# Mutations across the interface of a helical minibinder and a *Pseudomonas* lipocalin-like protein

## The starting complex

The target is a lipocalin-like domain-containing protein from *Pseudomonas*; the sequence used may be one domain of it. The binder is a 93-residue helical minibinder. Structures and outcomes alike are computed, not measured: each statement about binding is a prediction that rests on a modelled interface.

Target sequence: MRTPSKLILGLAFSLFGLSAQAACDLDLDGKWKVVQTSIGADGPRKVEDMPHEYGFKDGNIHVLMGFIDVTKTYSCNGKSFTINKLEPATMDVVSSAPGKMTWVEQGGKLYLYLERI

Starting binder sequence: MSEYEYLAELLRRYGGNDEAIRKLIIRVLKDNPDFSKRFARALKKNPKKREAIIKLLFEFVAFFLEKAESRRDEESRLEAAESAIQPFIKVIL

A model of the two together, with the target as the first chain:
Amino acid sequence: MRTPSKLILGLAFSLFGLSAQAACDLDLDGKWKVVQTSIGADGPRKVEDMPHEYGFKDGNIHVLMGFIDVTKTYSCNGKSFTINKLEPATMDVVSSAPGKMTWVEQGGKLYLYLERI
Amino acid sequence: MSEYEYLAELLRRYGGNDEAIRKLIIRVLKDNPDFSKRFARALKKNPKKREAIIKLLFEFVAFFLEKAESRRDEESRLEAAESAIQPFIKVIL
């Protein structure tokens, strides 16, 4: 009576497989805190003193910034994701390591340095 | 009417009584034409929410000024206001 193990494994695999097949090279899911920012990749880093967090789950991005708390949808393509809002914003993930990412808006100069929380 | 002039009028109309914050927002928008273009476009795409968005911006800038706990000089306040307005326009809107 070992068939339940195969069913459980199949469900988990299917969920992960669907995410991978959406042509997204990023592991975004979870909660991320902006810990530093800079102007330009080589600019001096400034510590982030206010609440500045992003949560990704089920195609939704939750943005906490100061007292503003909003949820939007997002899409991921390769190493970039786009926040769907009045003026859509595409973020390039220019560096990724376990529990750490660096983002910049396309065409912009503000770099966000994030840690998974 | 330019994007800046359009925004300045809305800030005057909907921004409430805080002239110091209004002046800071106007300075940031004047000094950053890309912010003005993007902000104006967002407000024009959703005209029913213009007043609410403007009021929210004033509260957000006020929050940043309070959190900065910086010197009271105009340059430090302008920097704090820009630090609020940039992500408001680029990430929130």

The binder meets the target with its helices 3, 4 and 5. From helix 3, Arg41 and Lys45 form salt bridges with target Glu87, and Arg38 forms one with target Glu105. Helix 4 supplies a greasy surface: Leu56, Phe60 and Phe63 sit against the target around Phe67, with Met65, Gly66 and Ile68 beside it, while Phe64 reaches Met50. Helix 5 adds Phe88, Val91 and Ile92 over Met65, Ile68 and Tyr54, and its Glu79 pairs with target Lys46. The site is therefore mixed, with a hydrophobic centre made of strand and loop residues and charged loops around it.

In what follows, each variant carries one mutation and is compared with the current lead, the best design up to that point. A mutation is carried forward only when its variant becomes the new lead.

## Helices 4 and 5 over the central patch

Once F58V is introduced, the binder is predicted to become a tighter binder, and this variant becomes the current lead. Residue 58 is on helix 4 and has no steady contact with the target as either phenylalanine or valine. The differences appear at its neighbours: Phe60 now touches target Met50 and Glu79 touches target Ile39, while Val91 loses Tyr54 and Ile92 loses a backbone hydrogen bond to Lys72. Any benefit is probably indirect, perhaps because the smaller side chain lets neighbouring residues settle differently, but the contacts alone do not settle the matter.

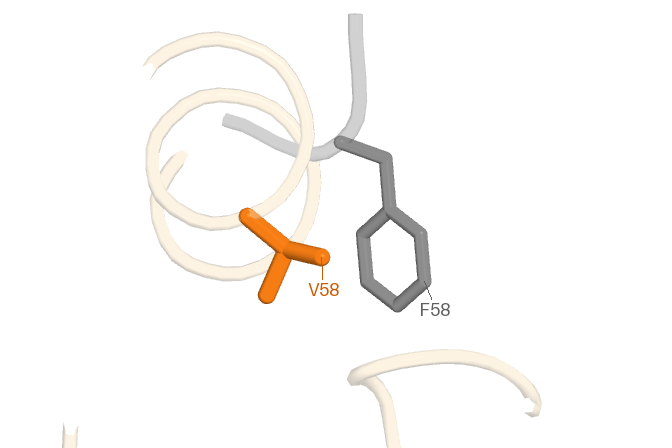
Close-up of F58V, with the old side chain in gray and the new one in orange; target residues are blue in these close-ups, but none is close enough to be drawn here. The close-ups each come from a single predicted structure, whose polar contacts are dashed; a bond that most other predictions lack is treated as absent in the text.

There is reason to expect, from the model, that R71M makes binding to the target much weaker, so the lead is unchanged. Arg71, on helix 4, forms a salt bridge with target Asp49 in the current lead. With methionine there, the model no longer places the binder with confidence, so there are no reliable new contacts to compare. A likely reason is the loss of positive charge: methionine is neutral and cannot pair with an aspartate.

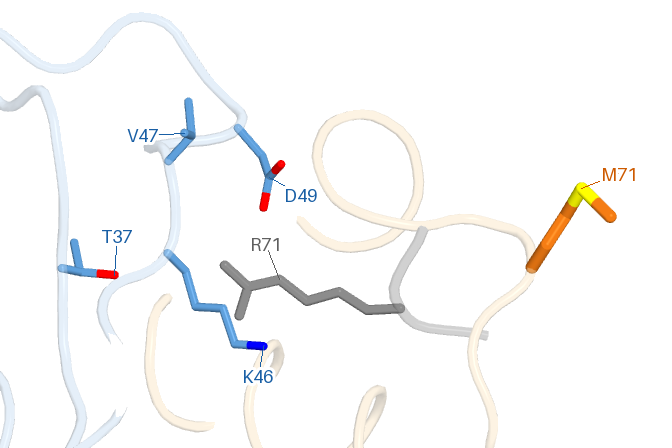
Close-up of R71M, the variant laid onto the earlier design's pose, with target residues Thr37, Lys46, Val47 and Asp49.

Carrying V91A, the binder is predicted to bind far worse than the current lead, which stays in place. Val91 is on helix 5 and sits against target Val63 and Met65, a hydrophobic pairing. No trustworthy placement emerges for the alanine variant. Alanine is still nonpolar but smaller, so it probably fills less of the space beside these two residues. The size of the predicted loss is striking for so modest a trim.

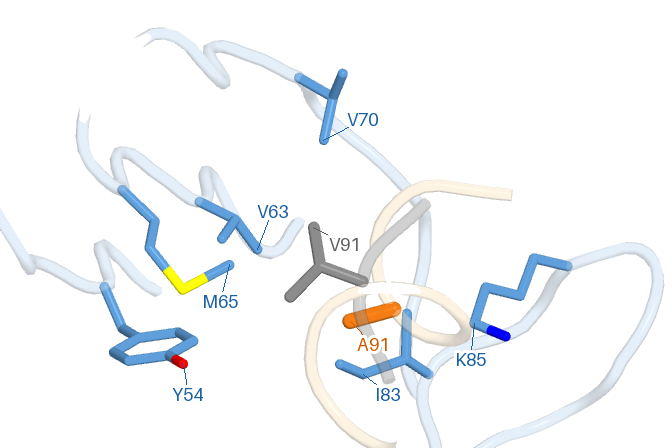
Close-up of V91A, with target residues Tyr54, Val63, Met65, Val70, Ile83 and Lys85.

Once L56M is introduced, the binder is predicted to become a weaker binder, and the lead stays as it was. Leu56, on helix 4, rests against target Phe67; Met56 rests against the neighbouring Ile68 instead. Elsewhere, Ile89 loses its backbone hydrogen bond to target Lys85. Both side chains are hydrophobic, so polarity is not the issue. The longer, more flexible methionine may simply be a poorer partner for this spot than leucine.

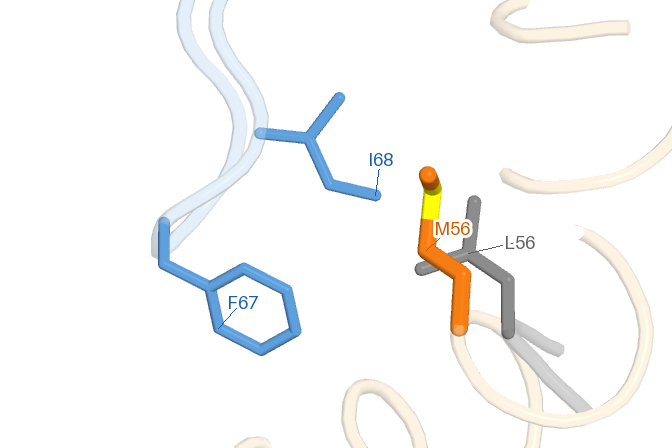
Close-up of L56M, with target residues Phe67 and Ile68.

The model gives reason to expect that A68Y makes binding to the target weaker; the lead is kept. Ala68, on helix 4, lies against target Asp49. Tyr68 keeps that contact and adds Met50, and Ala42 on helix 3 gains Leu86. In exchange, Lys67 loses its contact with Asp49 and Glu79 loses Ile39. The larger residue thus gains local contact without a predicted benefit. One plausible reading is that tyrosine's bulk disturbs the neighbours that already serve this loop.

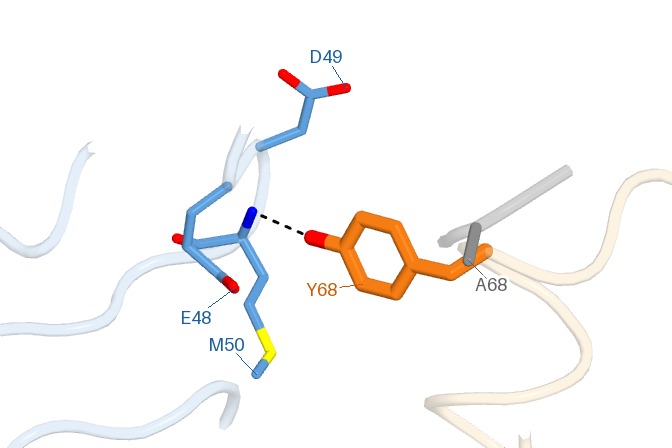
Close-up of A68Y, with target residues Asp49, Met50 and Glu48.

## The C-terminal end and the middle of helices 4 and 5

Carrying L93A, the binder is predicted to bind better than the current lead, and it takes over that role. Residue 93 is the last in the chain. As leucine it shares a backbone-to-backbone hydrogen bond with target Glu87; as alanine it has only slight contact with Lys85 and Glu87. Nearby, Lys90 gains a contact with target Ala89. On paper a hydrogen bond is given up for little, so the contacts do not explain the improvement. They show only that leucine's larger side chain is not needed here.

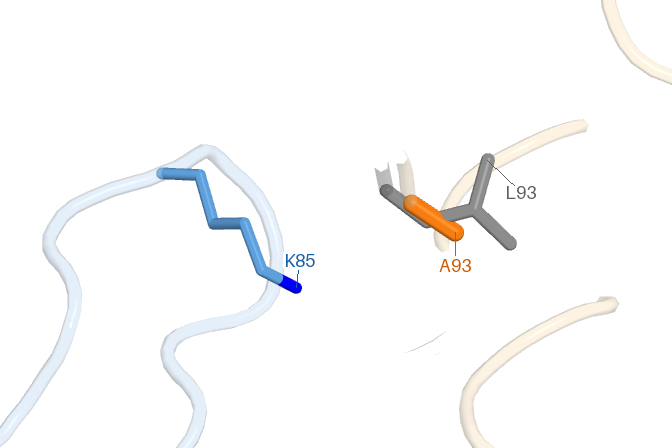
Close-up of L93A, with target residue Lys85.

Once E59G is introduced, the binder is predicted to become a much weaker binder, and the lead does not change. Glu59 sits mid-helix on helix 4, where its side chain lies against target Phe67. The glycine variant is not placed with any confidence. Glycine has no side chain to offer Phe67, and it is also the most flexible residue, so it probably loosens the helix that presents the neighbouring aromatic side chains.

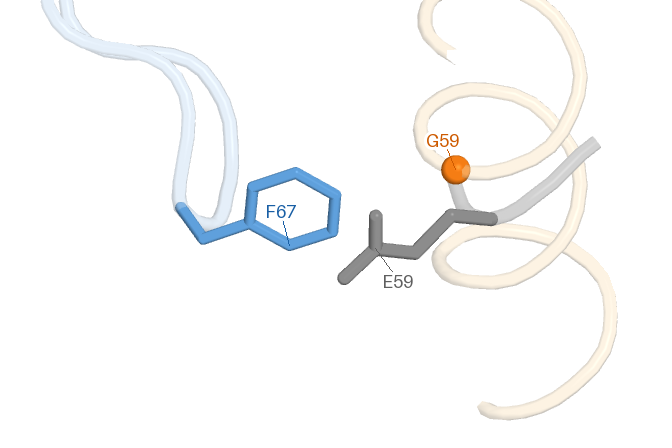
Close-up of E59G, the variant laid onto the earlier design's pose, with target residue Phe67.

The model gives reason to expect that I92L makes binding to the target far weaker, and the lead is retained. Ile92, near the end of helix 5, rests against target Ile68. The leucine variant yields no dependable pose. Leucine and isoleucine are equally greasy and the same size, differing only in where the side chain branches. Shape may therefore matter at this position, but the contacts do not say why so mild a change should cost so much.

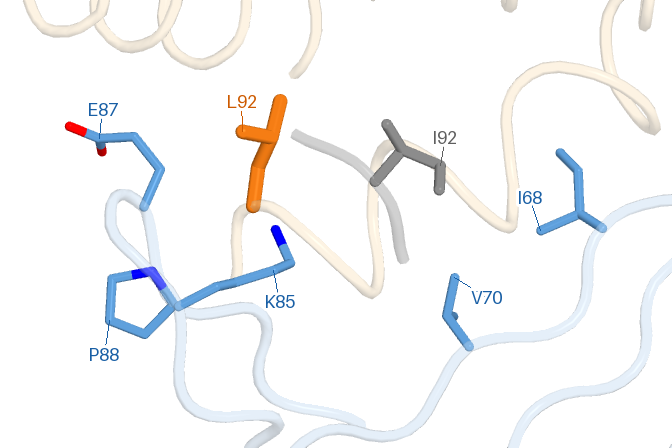
Close-up of I92L, the variant laid onto the earlier design's pose, with target residues Ile68, Val70, Lys85, Glu87 and Pro88.

## Helix 3 and helix 5 around Glu105

Carrying F35I, the binder is predicted to bind far worse than the current lead, which remains. Phe35, on helix 3, covers target Glu105 and Gly108. With isoleucine there, the model cannot settle on a placement. Isoleucine is hydrophobic too, but it is smaller and has no aromatic ring. It seems likely that the broad, flat face of phenylalanine suits this glycine-containing loop in a way that a branched aliphatic side chain does not.

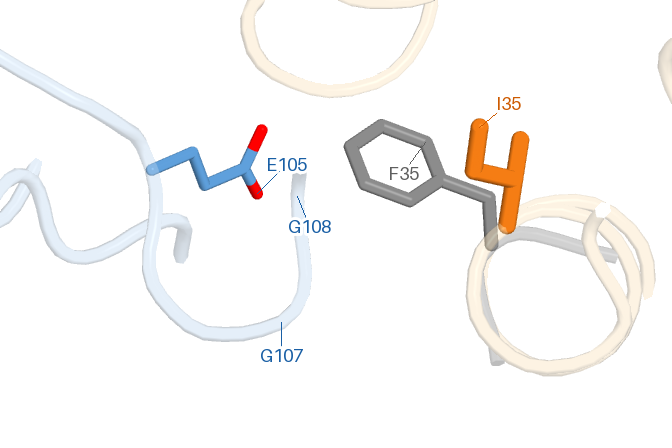
Close-up of F35I, the variant laid onto the earlier design's pose, with target residues Glu105, Gly107 and Gly108.

Once K90T is introduced, the binder is predicted to become a tighter binder, and this variant becomes the current lead. Lys90, on helix 5, hydrogen-bonds to target Tyr54 and touches Ile83, Ala89, Met91 and Glu105. Thr90 gives up most of that but forms a hydrogen bond to Glu105. The binder's own backbone at this position keeps its hydrogen bond to Lys85, and Leu56 gains Ile68. Fewer contacts with a better outcome suggests that a small, neutral, polar residue is more at ease here than a long charged one among largely hydrophobic neighbours.

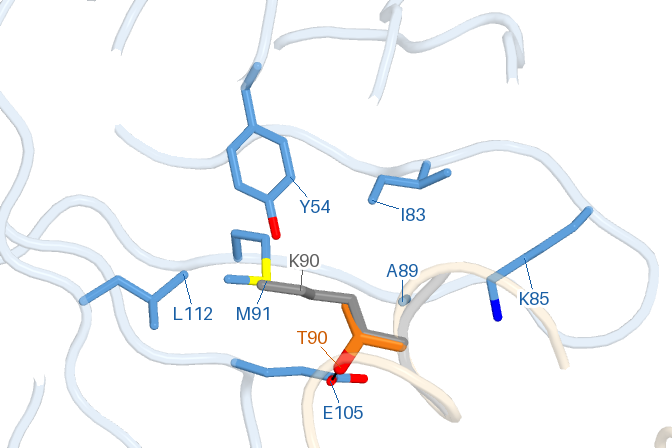
Close-up of K90T, with target residues Tyr54, Ile83, Lys85, Ala89, Met91, Glu105 and Leu112.

## The Phe67 patch and Leu86

The model gives reason to expect that E59A makes binding to the target neither stronger nor weaker, so the lead stays. Glu59 lies against target Phe67, and Ala59 only grazes it. The contact made by the glutamate side chain therefore appears to be worth little. Alanine also removes that side chain but, unlike glycine, favors a helix. Taken with E59G, this points to the helix backbone, rather than the lost side chain, as the likelier source of the glycine variant's trouble.

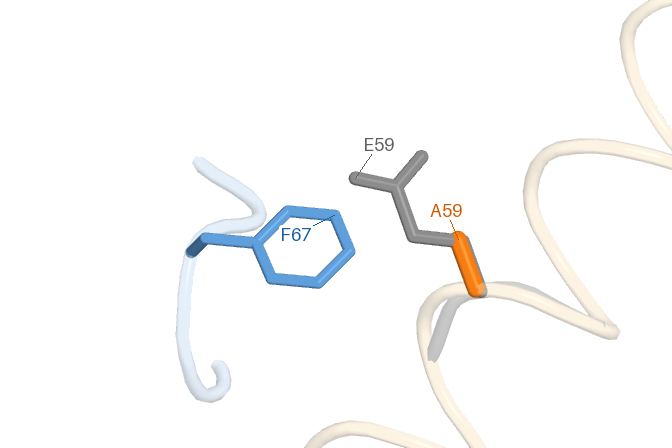
Close-up of E59A, with target residue Phe67.

Carrying F60I, the binder is predicted to bind worse than the current lead, which is kept. Phe60, on helix 4, touches target Met50, Met65, Phe67 and Ile68; Ile60 holds only Phe67 and Ile68. Neighbours partly compensate, with Phe63 reaching Met50 while Phe64 and Phe88 reach Met65. But Asn46 loses Leu86, Lys67 loses Asp49 and Glu79 loses Ile39. The smaller, non-aromatic side chain probably cannot span the same hydrophobic patch.

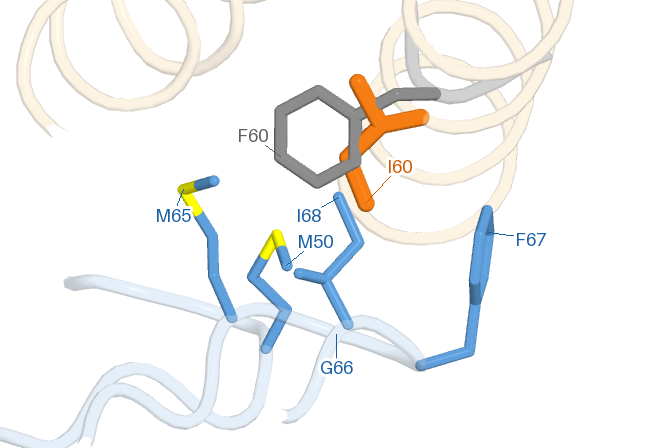
Close-up of F60I, with target residues Met50, Met65, Gly66, Phe67 and Ile68.

Once N46T is introduced, the binder is predicted to become neither a tighter nor a weaker binder, and the lead does not move. Asn46 is in the loop after helix 3 and sits against target Leu86. Thr46 is barely within reach of it, and Ile92 also loses a contact with Val70. Both residues are small and polar, and neither is an obvious match for a leucine, which may be why the exchange matters so little.

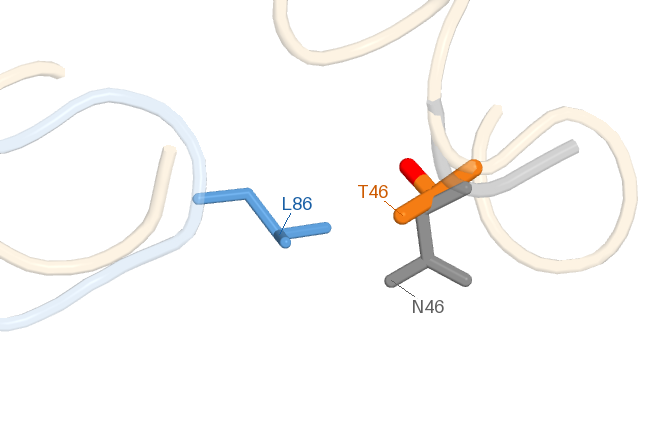
Close-up of N46T, with target residue Leu86.

## The Lys46–Asp49 loop and the neighbouring edges

The model gives reason to expect that S83R makes binding to the target stronger, and this variant becomes the current lead. Ser83, on helix 5, has only marginal contact with target Ile39 and Leu110. Arg83 forms a salt bridge with Asp49 and a hydrogen bond to Thr37, and lies against Ile39, Lys46 and Leu110. Around it, Arg71 gains contact with Asp49, and Asp73 forms a salt bridge with Lys46, while Ile92 loses Val70. The likely reason is simple: a long, positively charged side chain can reach an acidic residue that serine cannot.

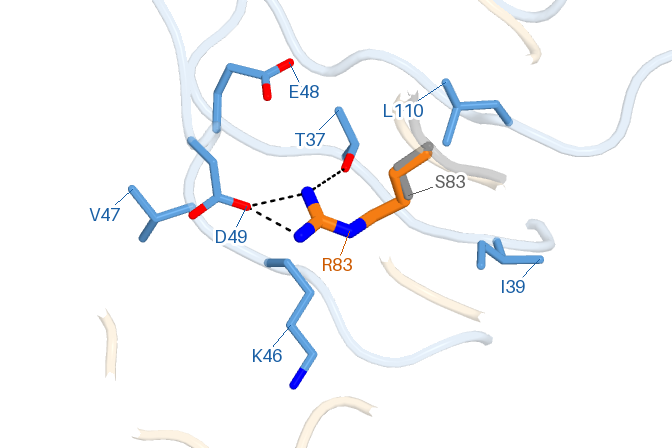
Close-up of S83R, with target residues Thr37, Ile39, Lys46, Val47, Glu48, Asp49 and Leu110.

Carrying F63H, the binder is predicted to bind about as well as the current lead, which stays. Phe63, on helix 4, touches target Gly66 and Phe67; His63 keeps only Phe67. Ile92 regains Val70, whereas Glu79 loses Ile39 and Gln86 loses its hydrogen bond to the backbone of Lys109. Histidine is more polar than phenylalanine but still aromatic, which may be enough to hold its place beside Phe67.

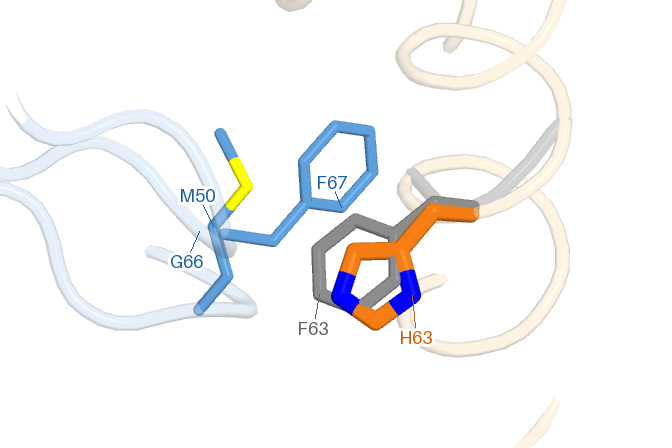
Close-up of F63H, with target residues Met50, Gly66 and Phe67.

Once D34E is introduced, the binder is predicted to become neither a tighter nor a weaker binder, and the lead is unchanged. Residue 34, on helix 3, has only fleeting contact with target Gly107, whether it is aspartate or glutamate. The negative charge is the same, and the slightly longer side chain finds nothing new. With so little at stake in either form, a neutral result is unsurprising.

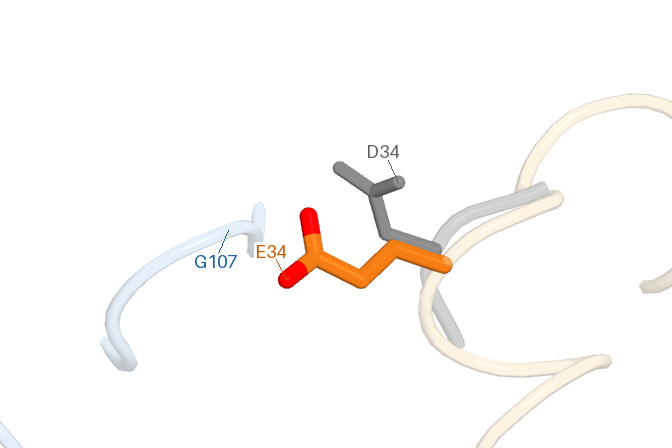
Close-up of D34E, with target residue Gly107.

## The Lys109–Leu110 edge

The model gives reason to expect that Q86L leaves binding to the target neither stronger nor weaker, so the lead is kept. Gln86, on helix 5, hydrogen-bonds to the backbone of target Lys109 and Leu110 and also rests against Leu110. Leu86 loses the hydrogen bonds but lies against both residues. Ala93 gains a backbone-to-backbone hydrogen bond with Glu87, while Glu79 loses Ile39, Arg83 loses Leu110 and Ile92 loses Ile68. Greasy contact may roughly make up for the lost polar contact.

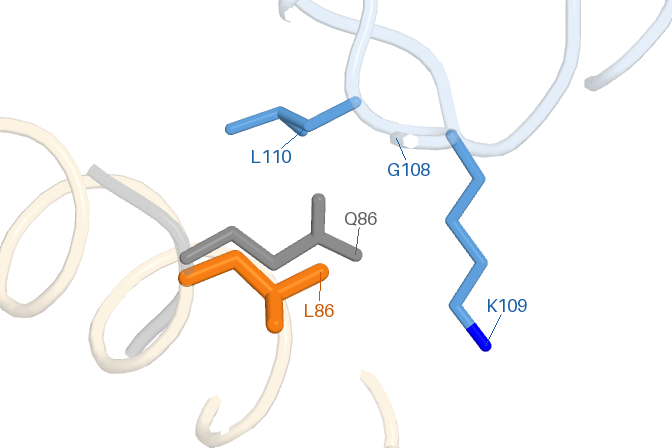
Close-up of Q86L, with target residues Gly108, Lys109 and Leu110.

Carrying E82Y, the binder is predicted to bind much like the current lead, which remains in place. Glu82, on helix 5, touches target Ile39 and forms a salt bridge with Lys109. Tyr82 cannot make that salt bridge, but it keeps Ile39, adds contact with Lys109 and Leu110, and hydrogen-bonds to the backbone of Lys109. Here, too, one kind of interaction seems to stand in for another.

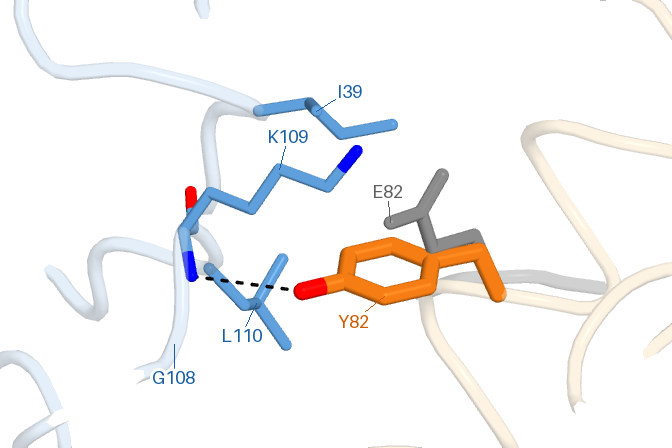
Close-up of E82Y, with target residues Ile39, Gly108, Lys109 and Leu110.

## The final design

The best design overall is the S83R variant, which carries F58V, L93A, K90T and S83R together. It is predicted to bind far better than the starting design, and the model is confident of its interface.

Final binder sequence: MSEYEYLAELLRRYGGNDEAIRKLIIRVLKDNPDFSKRFARALKKNPKKREAIIKLLVEFVAFFLEKAESRRDEESRLEAAERAIQPFITVIA

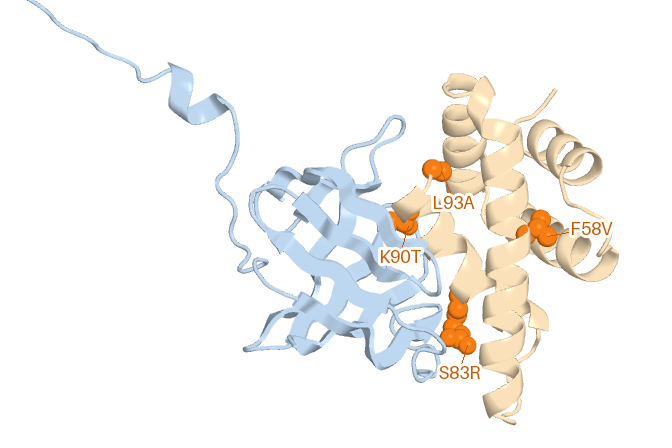
The whole final complex, with the target in pale blue, the binder in pale orange and the side chains that differ from the start as orange spheres.

## What this target wants from a binder

The predictions favor a hydrophobic centre with well-placed charges around it. Over target Met50, Met65, Phe67 and Ile68, they favor phenylalanine at position 60 and leucine at 56; isoleucine and methionine, respectively, fare worse there. Position 63 is more forgiving, since histidine does about as well as phenylalanine. On helix 5, valine at 91 and isoleucine at 92 look demanding, and even close hydrophobic substitutes are predicted to be costly. On helix 3, phenylalanine at 35 is strongly preferred to isoleucine beside Glu105 and the glycine loop.

Asp49 calls for positive charge. Arginine at 71 is strongly preferred to methionine, and arginine at 83 is preferred to serine. The salt bridges from Arg41 and Lys45 to Glu87 and from Arg38 to Glu105 fit the same pattern, though no mutation tests them. Beside Glu105, position 90 favors a small polar threonine over lysine, so added charge is not always an improvement.

Several positions leave room for choice. Residues 34, 46, 82 and 86 each accept the one replacement tried, and along the Lys109–Leu110 edge, polar and hydrophobic contacts appear interchangeable. Position 59 accepts alanine but not glycine, so helix-loosening residues are best avoided there. Bulk at position 68 is also unfavorable, even though tyrosine adds a contact. Finally, the gains from valine at 58 and alanine at 93 are not explained by direct contacts, so they are better taken as features of this design than as general rules.